# Mutating a nanobody against DNA polymerase III subunit delta

The target was DNA polymerase III subunit delta from Rhodobacterales, possibly a single domain of it. All structures and binding changes here were computed, and none was confirmed by measurement.

Target sequence: MLDILTYIAGIDRPKLLVKAARIGADTYHRDRHLPRLLRSAGAPKSALSLLKLAEIEADLNTQRVAKDATYSVTRHVAVLSAIVGEARLMQAAARE

Starting nanobody: EVQLVESGGGLVQAGGSLRLSCVASGIDVSKSILAWYRQPPGNERDWVATIFGDLTYYADSVKGRFTVSRDNAKNTLYLQMNSLEPEDTATYYCWDPRKKIWGQGTLVTVSS

Predicted structure:
Amino acid sequence: MLDILTYIAGIDRPKLLVKAARIGADTYHRDRHLPRLLRSAGAPKSALSLLKLAEIEADLNTQRVAKDATYSVTRHVAVLSAIVGEARLMQAAARE
Amino acid sequence: EVQLVESGGGLVQAGGSLRLSCVASGIDVSKSILAWYRQPPGNERDWVATIFGDLTYYADSVKGRFTVSRDNAKNTLYLQMNSLEPEDTATYYCWDPRKKIWGQGTLVTVSS
Repeated sequence: MLDILTYIAGIDRPKLLVKAARIGADTYHRDRHLPRLLRSAGAPKSALSLLKLAEIEADLNTQRVAKDATYSVTRHVAVLSAIVGEARLMQAAARE
Repeated sequence: EVQLVESGGGLVQAGGSLRLSCVASGIDVSKSILAWYRQPPGNERDWVATIFGDLTYYADSVKGRFTVSRDNAKNTLYLQMNSLEPEDTATYYCWDPRKKIWGQGTLVTVSS
């Protein structure tokens, strides 16, 4: 099957960042991690969460390229890991 | 330059069907996370559906009646709307969260 990070909208990200995100996705736990990433009280449905995460990821990448002082590689890895995790949940649900 | 252009809206009787189109330029629909939203008159925009690759997901209010698809050759996203109800009356938008771009919208009116 296609690599979800490669499939996401032509993501042109550093290989080390993508590798870290894939590793983080293996330990991703949506009920624990997602509220903090979205700064929300709960975990929205996967499809809506994916839209919100994609928006945040794009902002983070803009910050990375611009070398913005607020850029956090840790947050970027966490957001990318969550994108992979949510897409995997959607993919699993579609096959059930 | 990224642009999303919706079309296919119109007046339809309850129980009817419409297919909306969202033609994209400046992005590759096949590699994008895209969504349909709708804004009923006097209300906020509500999420309708998300498409990401082969994955689709729908709001409970439209599940079973609406289908999202795409034509990669035409770089176009579709929303097939069946069994339309007056409550589906809204302006429908496609949305690219990574580019933060909305289309101009296309109005769907469902009459009794």

Numbering runs sequentially along each chain, without an antibody numbering scheme.

The nanobody started out lying across a largely helical surface. Its CDR1 residues Ile33 and Ala35, framework Tyr37 and Trp47, and CDR2 Thr50 covered a hydrophobic patch formed by target Ala47, Leu48, Leu50 and Leu51. Binder Phe52 reached target Tyr7 and Ala87. In CDR3, Arg98 and Lys100 formed salt bridges with target Glu57 and Asp59, respectively.

## 1. Asp54Gly/Arg98Gln

Asp54 in CDR2 grazed target Tyr7. Arg98 rested on target Ile11 and Ala54 and paired with Glu57, but lay near the like-charged Arg13. The variant's predicted affinity stayed about level with the starting design, which remained the running best.

Gly54 made no steady contact, while Gln98 hydrogen-bonded to target Arg13, Glu57 and the Ala54 backbone. Relief of charge repulsion may have offset the lost salt bridge.

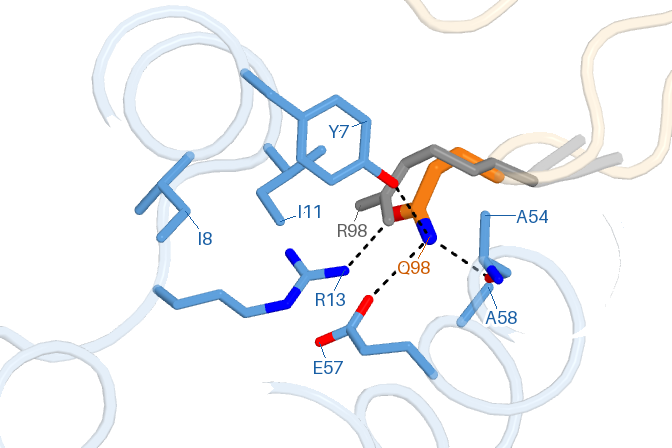
Arg98Gln near target Arg13, Ala54 and Glu57, with the old side chain gray, the new one orange and target residues blue. Here and below, any dashes link polar atoms that lie close in one sampled model; the text goes by what most predictions agree on, which may be fewer bonds.

## 2. Lys31Leu/Pro97Ala

Lys31 in CDR1 brushed target Tyr7, and Pro97 in CDR3 lay against target Leu51, Ala54 and Glu55. Modeled together, the mutations appeared to impair binding severely, and both were dropped.

The variant could not be placed reliably on the target. Proline's ring may have both filled space and braced CDR3, though Leu31 could also have contributed.

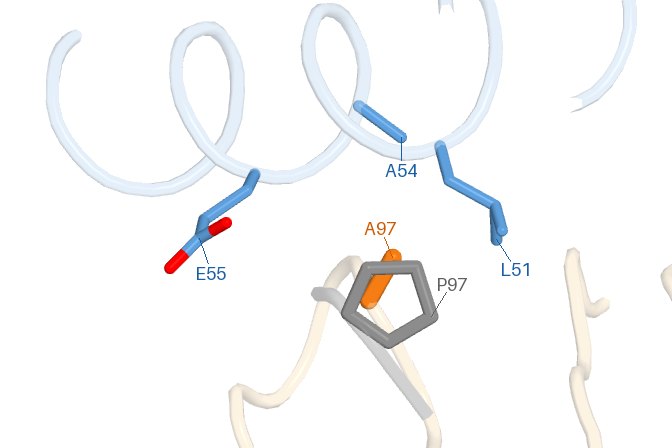
Pro97Ala beside target Leu51, Ala54 and Glu55.

## 3. Ile33Leu/Leu55Gly/Arg98His

Ile33 touched target Leu50, Leu55 in CDR2 touched target Met90 and Gln91, and Arg98 sat between target Arg13 and Glu57. Introducing these mutations gave a predicted improvement in binding, and the variant became the running best.

Leu33 reached target Tyr7 and Leu51 as well as Leu50. His98 hydrogen-bonded to target Tyr7 and packed against it, Ile11 and Ala54. Gly55 only skimmed target Ala94, but binder Phe52 picked up Met90. Closer packing around Tyr7 and less positive charge near Arg13 plausibly helped, although no mutation was tested alone.

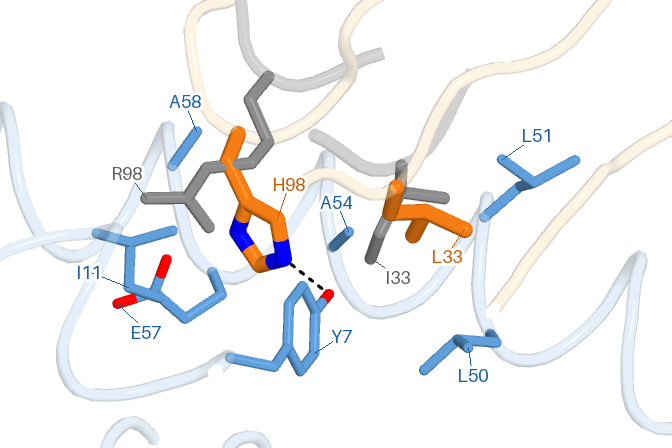
Arg98His and Ile33Leu among target Tyr7, Ile11, Leu50, Leu51 and Ala54.

## 4. Lys31Tyr/Phe52Ile

Lys31 lightly touched target Leu2 and Tyr7, while Phe52 spanned target Leu2, Tyr7, Leu50, Ala87 and Met90. Relative to the running best, the variant reduced predicted binding and was set aside.

Tyr31 settled on target Thr6, but Ile52 kept only Leu2 and Tyr7. Isoleucine, branched close to the backbone, perhaps fitted this hydrophobic site less well.

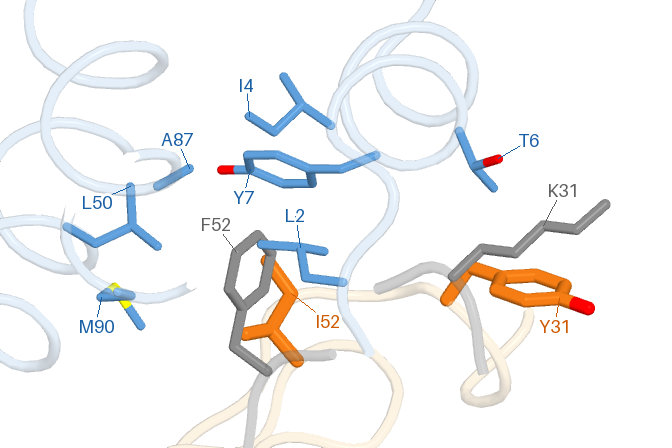
Phe52Ile and Lys31Tyr with target Leu2, Thr6, Tyr7, Leu50, Ala87 and Met90.

## 5. Leu33Ala/Gly53Asp/Tyr57Val

Leu33 contacted target Tyr7, Leu50 and Leu51. In CDR2, Gly53 grazed target Leu2, and Tyr57 lay on target Ala47 and Met90, hydrogen-bonding to the latter's backbone. The variant's predicted affinity sank far below the running best, so it was discarded.

No dependable pose emerged. Shrinking two packing residues while placing a charge near a leucine offered several possible causes.

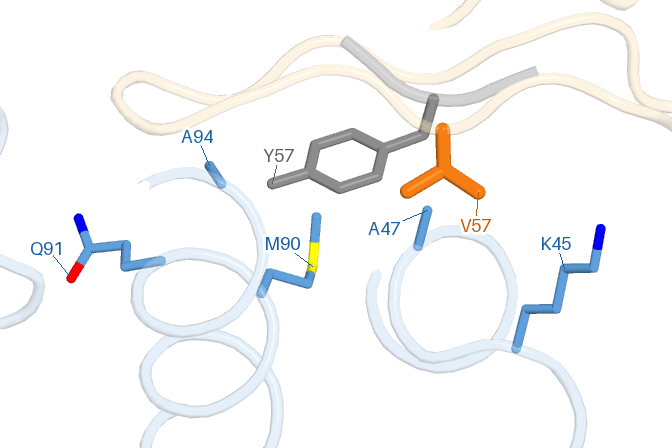
Tyr57Val, laid onto the earlier design's pose, near target Ala47 and Met90.

## 6. Lys31Tyr/Thr50Ile

Lys31 had only glancing contact with target Leu2 and Tyr7, as did Thr50 with target Ala47 and Leu51. In the model, the pair appeared to enhance binding, and both mutations were carried forward.

Tyr31 packed against target Asp3 and Thr6, and Ile50 against target Ala47 and Leu51. Binder Tyr37 and Trp95 gained hydrogen bonds to target Glu55, although binder Leu33 and Trp47 lost Leu51. Replacing threonine's hydroxyl with hydrocarbon probably suited this nonpolar patch. The result also suggested that Ile52 had been the liability in variant 4.

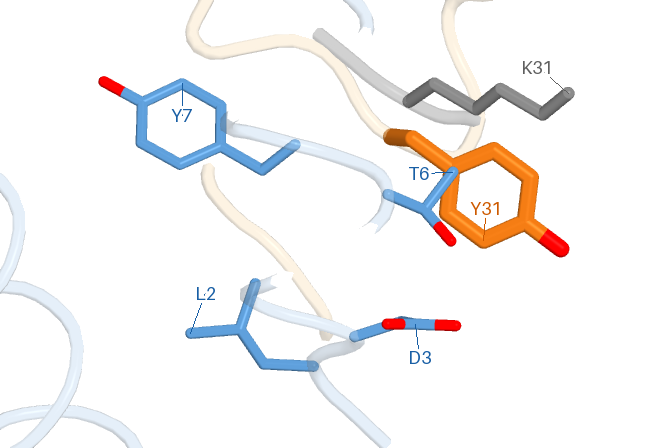
Lys31Tyr beside target Leu2, Asp3, Thr6 and Tyr7.

## 7. Phe52Ile/Tyr57Gly

Phe52 bridged target Leu2, Tyr7, Leu50, Ala87 and Met90, and Tyr57 covered target Ala47 and Met90. These mutations brought a predicted decline in binding, and neither was kept.

Ile52 lost target Leu2 and Leu50, and Gly57 scarcely reached the target. Removing both aromatic rings likely left CDR2 packed too loosely.

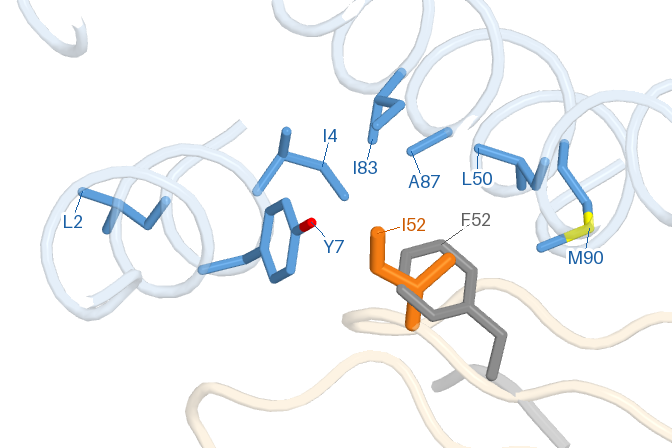
Phe52Ile among target Leu2, Tyr7, Leu50, Ala87 and Met90.

## 8. Phe52Gly/Asp54Asn

Phe52 occupied the site between target Tyr7 and Met90, while Asp54 now lay against target Met1 and hydrogen-bonded to its backbone. The variant sharply reduced predicted binding relative to the running best and was dropped.

The nanobody shifted, leaving Gly52 only skimming target Leu2 and Asp3, and Asn54 skimming Met1. Binder Tyr37 lost its hydrogen bond to target Glu55. Deleting the side chain at 52 probably removed an anchor.

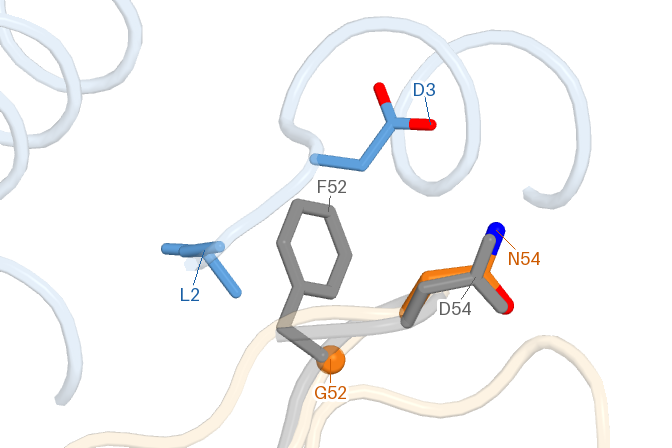
Phe52Gly and Asp54Asn near target Leu2 and Asp3, with the old binder laid onto the new pose.

## 9. Leu33Val/Asp54Leu

Leu33 sat against target Tyr7 and Leu50, and Asp54 against target Met1. The variant's computed affinity fell well below the running best, which stayed in place.

Val33 kept target Tyr7 but lost Leu50. Leu54 traded the Met1 hydrogen bond for contact with target Leu2. Valine may have been too short, though the lost polar contact could also have mattered.

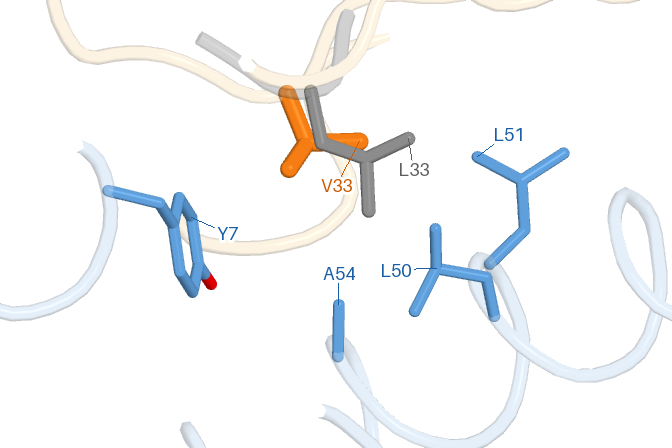
Leu33Val with target Tyr7, Leu50, Leu51 and Ala54.

## 10. Phe52Leu/Pro97Leu

Phe52 reached from target Leu2 and Tyr7 to Leu50, Ala87 and Met90, and Pro97 rested on target Leu51, Ala54 and Glu55. Modeling both as leucine appeared to impair binding greatly, and the variant was set aside.

Leu52 retained only target Ala87, and Leu97 only target Ala54. Binder Ala35, Tyr37 and Trp47 also lost contacts. Replacing the compact proline may have unsettled the wider interface, but the two effects could not be separated.

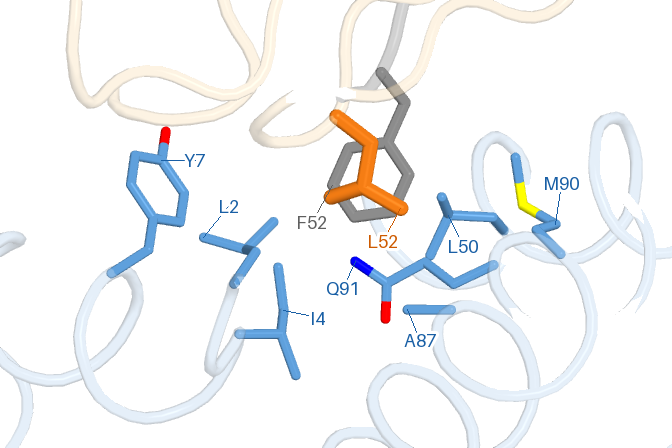
Phe52Leu with target Leu2, Tyr7, Leu50, Ala87 and Met90.

## 11. Leu33Tyr/Pro97Tyr

Leu33 touched target Tyr7 and Leu50, and Pro97 touched target Leu51, Ala54 and Glu55. Introducing tyrosine at both positions gave a steep predicted decline in binding, and neither was retained.

The modeled placement was uncertain. Two bulky rings may have crowded the face of the same target helix.

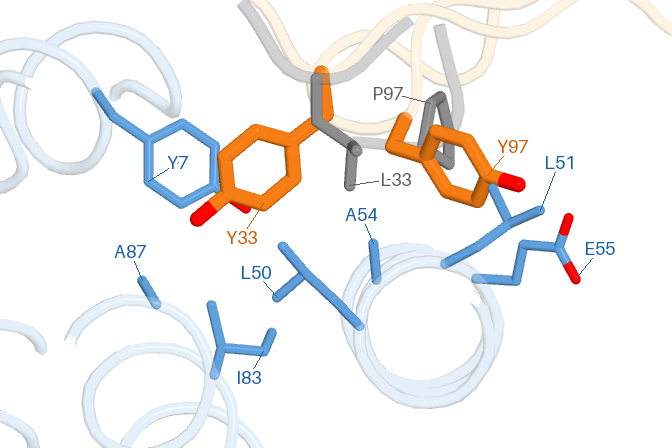
Leu33Tyr and Pro97Tyr, laid onto the earlier design's pose, near target Tyr7, Leu50, Leu51 and Ala54.

## 12. Leu33Thr/Lys100Leu

Leu33 packed against target Tyr7 and Leu50, while Lys100 lay on target Ala58 and paired with Asp59. Relative to the running best, the variant greatly reduced predicted binding and was discarded.

No trustworthy pose was found. Threonine brought a shorter, polar side chain to a hydrophobic site, and leucine could not form a salt bridge. Either might have been responsible.

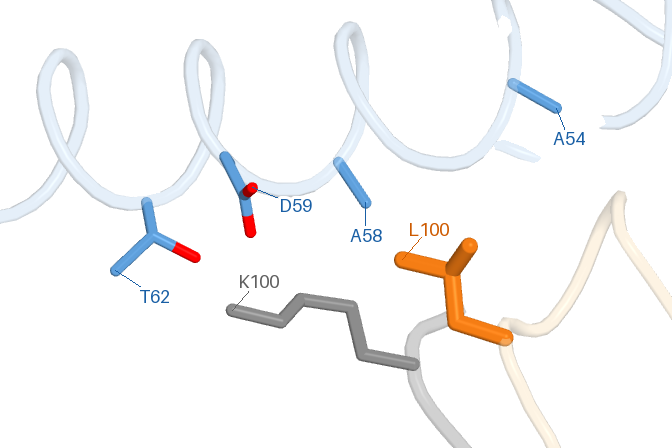
Lys100Leu near target Ala58, Asp59 and Thr62.

## 13. Leu33Trp/Pro97Asn/Lys100Phe

Leu33 met target Tyr7 and Leu50, Pro97 met target Leu51, Ala54 and Glu55, and Lys100 met target Ala58 and Asp59. The variant's predicted affinity dropped far below the running best, so it went no further.

The pose moved. Trp33 contacted target Ile4, Leu50, Leu51 and Ala54, but not Tyr7. Asn97 had no stable partner, and Phe100 lay on target Ala54, Glu55 and Ala58. The added hydrophobic contact apparently could not make up for the lost proline packing and salt bridge.

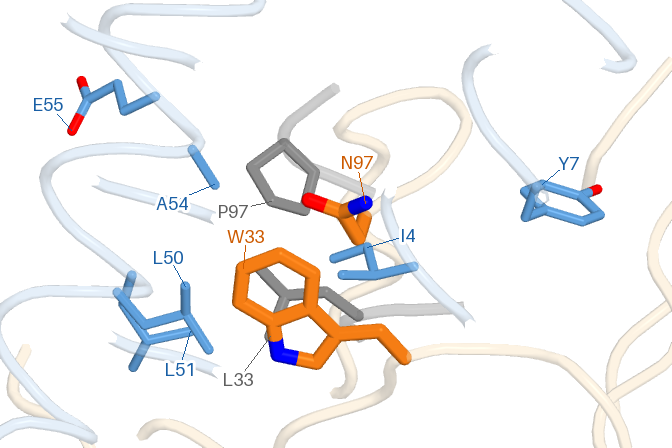
Leu33Trp and Pro97Asn among target Ile4, Tyr7, Leu50, Leu51 and Ala54.

## 14. Tyr57Val/His98Met

Tyr57 covered target Ala47 and Met90. His98 packed against target Tyr7, Ile11 and Ala54, with hydrogen bonds to Tyr7 and Glu57 and another from its backbone to Arg13. In the model, this pair appeared to weaken binding substantially and was dropped.

Val57 kept only target Ala47. Met98 packed broadly, adding target Ile8, but lost the side-chain hydrogen bonds. Binder Leu33 and Phe52 also lost target Tyr7. Histidine may have helped hold that tyrosine in place, though Val57 confounded the comparison.

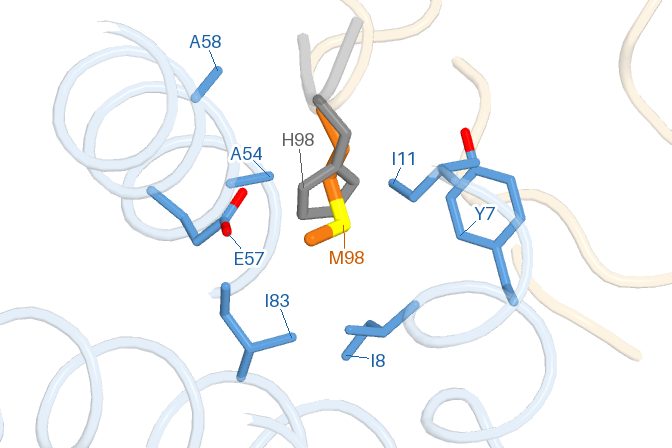
His98Met among target Tyr7, Ile8, Ile11, Ala54 and Glu57.

## 15. Leu33Thr/Gly53Val

Leu33 lay against target Tyr7 and Leu50, and Gly53 just brushed target Leu2. These mutations produced a large predicted decline in binding, leaving the running best unchanged.

As in variant 12, which shared Thr33, no reliable pose emerged. That cast suspicion on threonine, although valine might also have strained the CDR2 turn.

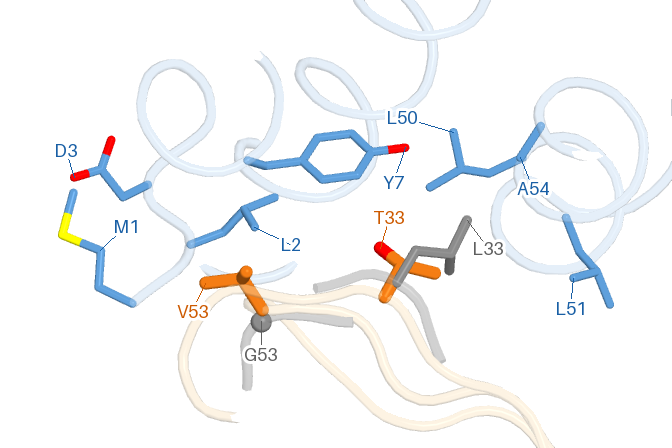
Leu33Thr and Gly53Val, laid onto the earlier design's pose, near target Leu2, Tyr7 and Leu50.

## 16. Phe52Leu/Tyr57Phe

Phe52 contacted target Leu2, Tyr7, Leu50, Ala87 and Met90, and Tyr57 contacted target Ala47 and Met90. The variant improved predicted binding relative to the running best and replaced it.

Leu52 kept all of those partners except Leu50, and the backbones of binder Leu52 and Asp54 hydrogen-bonded to target Gln91. Phe57 lay on target Lys45, Ala47 and Leu48, while binder Ile50 also gained Leu48. Losing the hydroxyl may have let the ring settle onto this patch. Leu52 was evidently compatible with the interface here, pointing toward Pro97Leu as the likelier problem in variant 10.

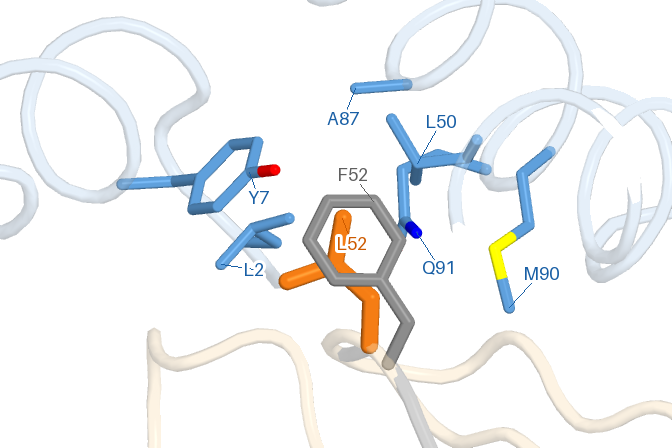
Phe52Leu among target Leu2, Tyr7, Ala87, Met90 and Gln91.

## The final design

Variant 16 was the overall best, carrying Lys31Tyr/Ile33Leu/Thr50Ile/Phe52Leu/Leu55Gly/Tyr57Phe/Arg98His. Its predicted binding was far better than that of the starting design, and its interface was modeled with confidence.

Final sequence: EVQLVESGGGLVQAGGSLRLSCVASGIDVSYSLLAWYRQPPGNERDWVAIILGDGTFYADSVKGRFTVSRDNAKNTLYLQMNSLEPEDTATYYCWDPHKKIWGQGTLVTVSS

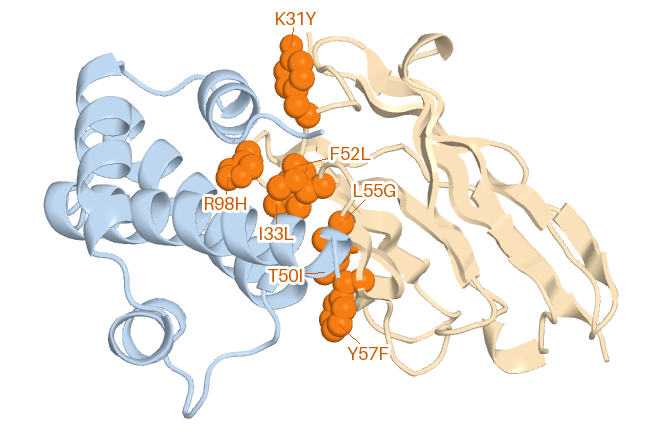
The whole final complex, with the target pale blue, the binder pale orange and side chains that differ from the start as orange spheres.

## What this target wants

The predictions favored close hydrophobic packing with polar contacts around it, although mutations always came in groups, so individual preferences remain inferences.

In the core, they favored binder Leu33 against target Tyr7 and Leu50, and Pro97 against target Leu51 and Ala54. Binder Ile50 and an aromatic residue at 57, alongside framework Trp47, covered target Ala47, Leu48 and Leu51. Position 52 suited leucine or phenylalanine between target Leu2, Tyr7, Ala87 and Met90.

Around this core, they favored binder Tyr31 on target Thr6, and His98 combining packing with hydrogen bonds to target Tyr7 and Glu57. Binder Tyr37 and Trp95 supplied hydrogen bonds to target Glu55, and Lys100 a positive charge for target Asp59.

The predictions argued against variants that replaced Pro97, Gly53 or Lys100, or made Leu33 smaller, polar or aromatic. They also disfavored those with isoleucine or glycine at 52, valine or glycine at 57, or methionine at 98.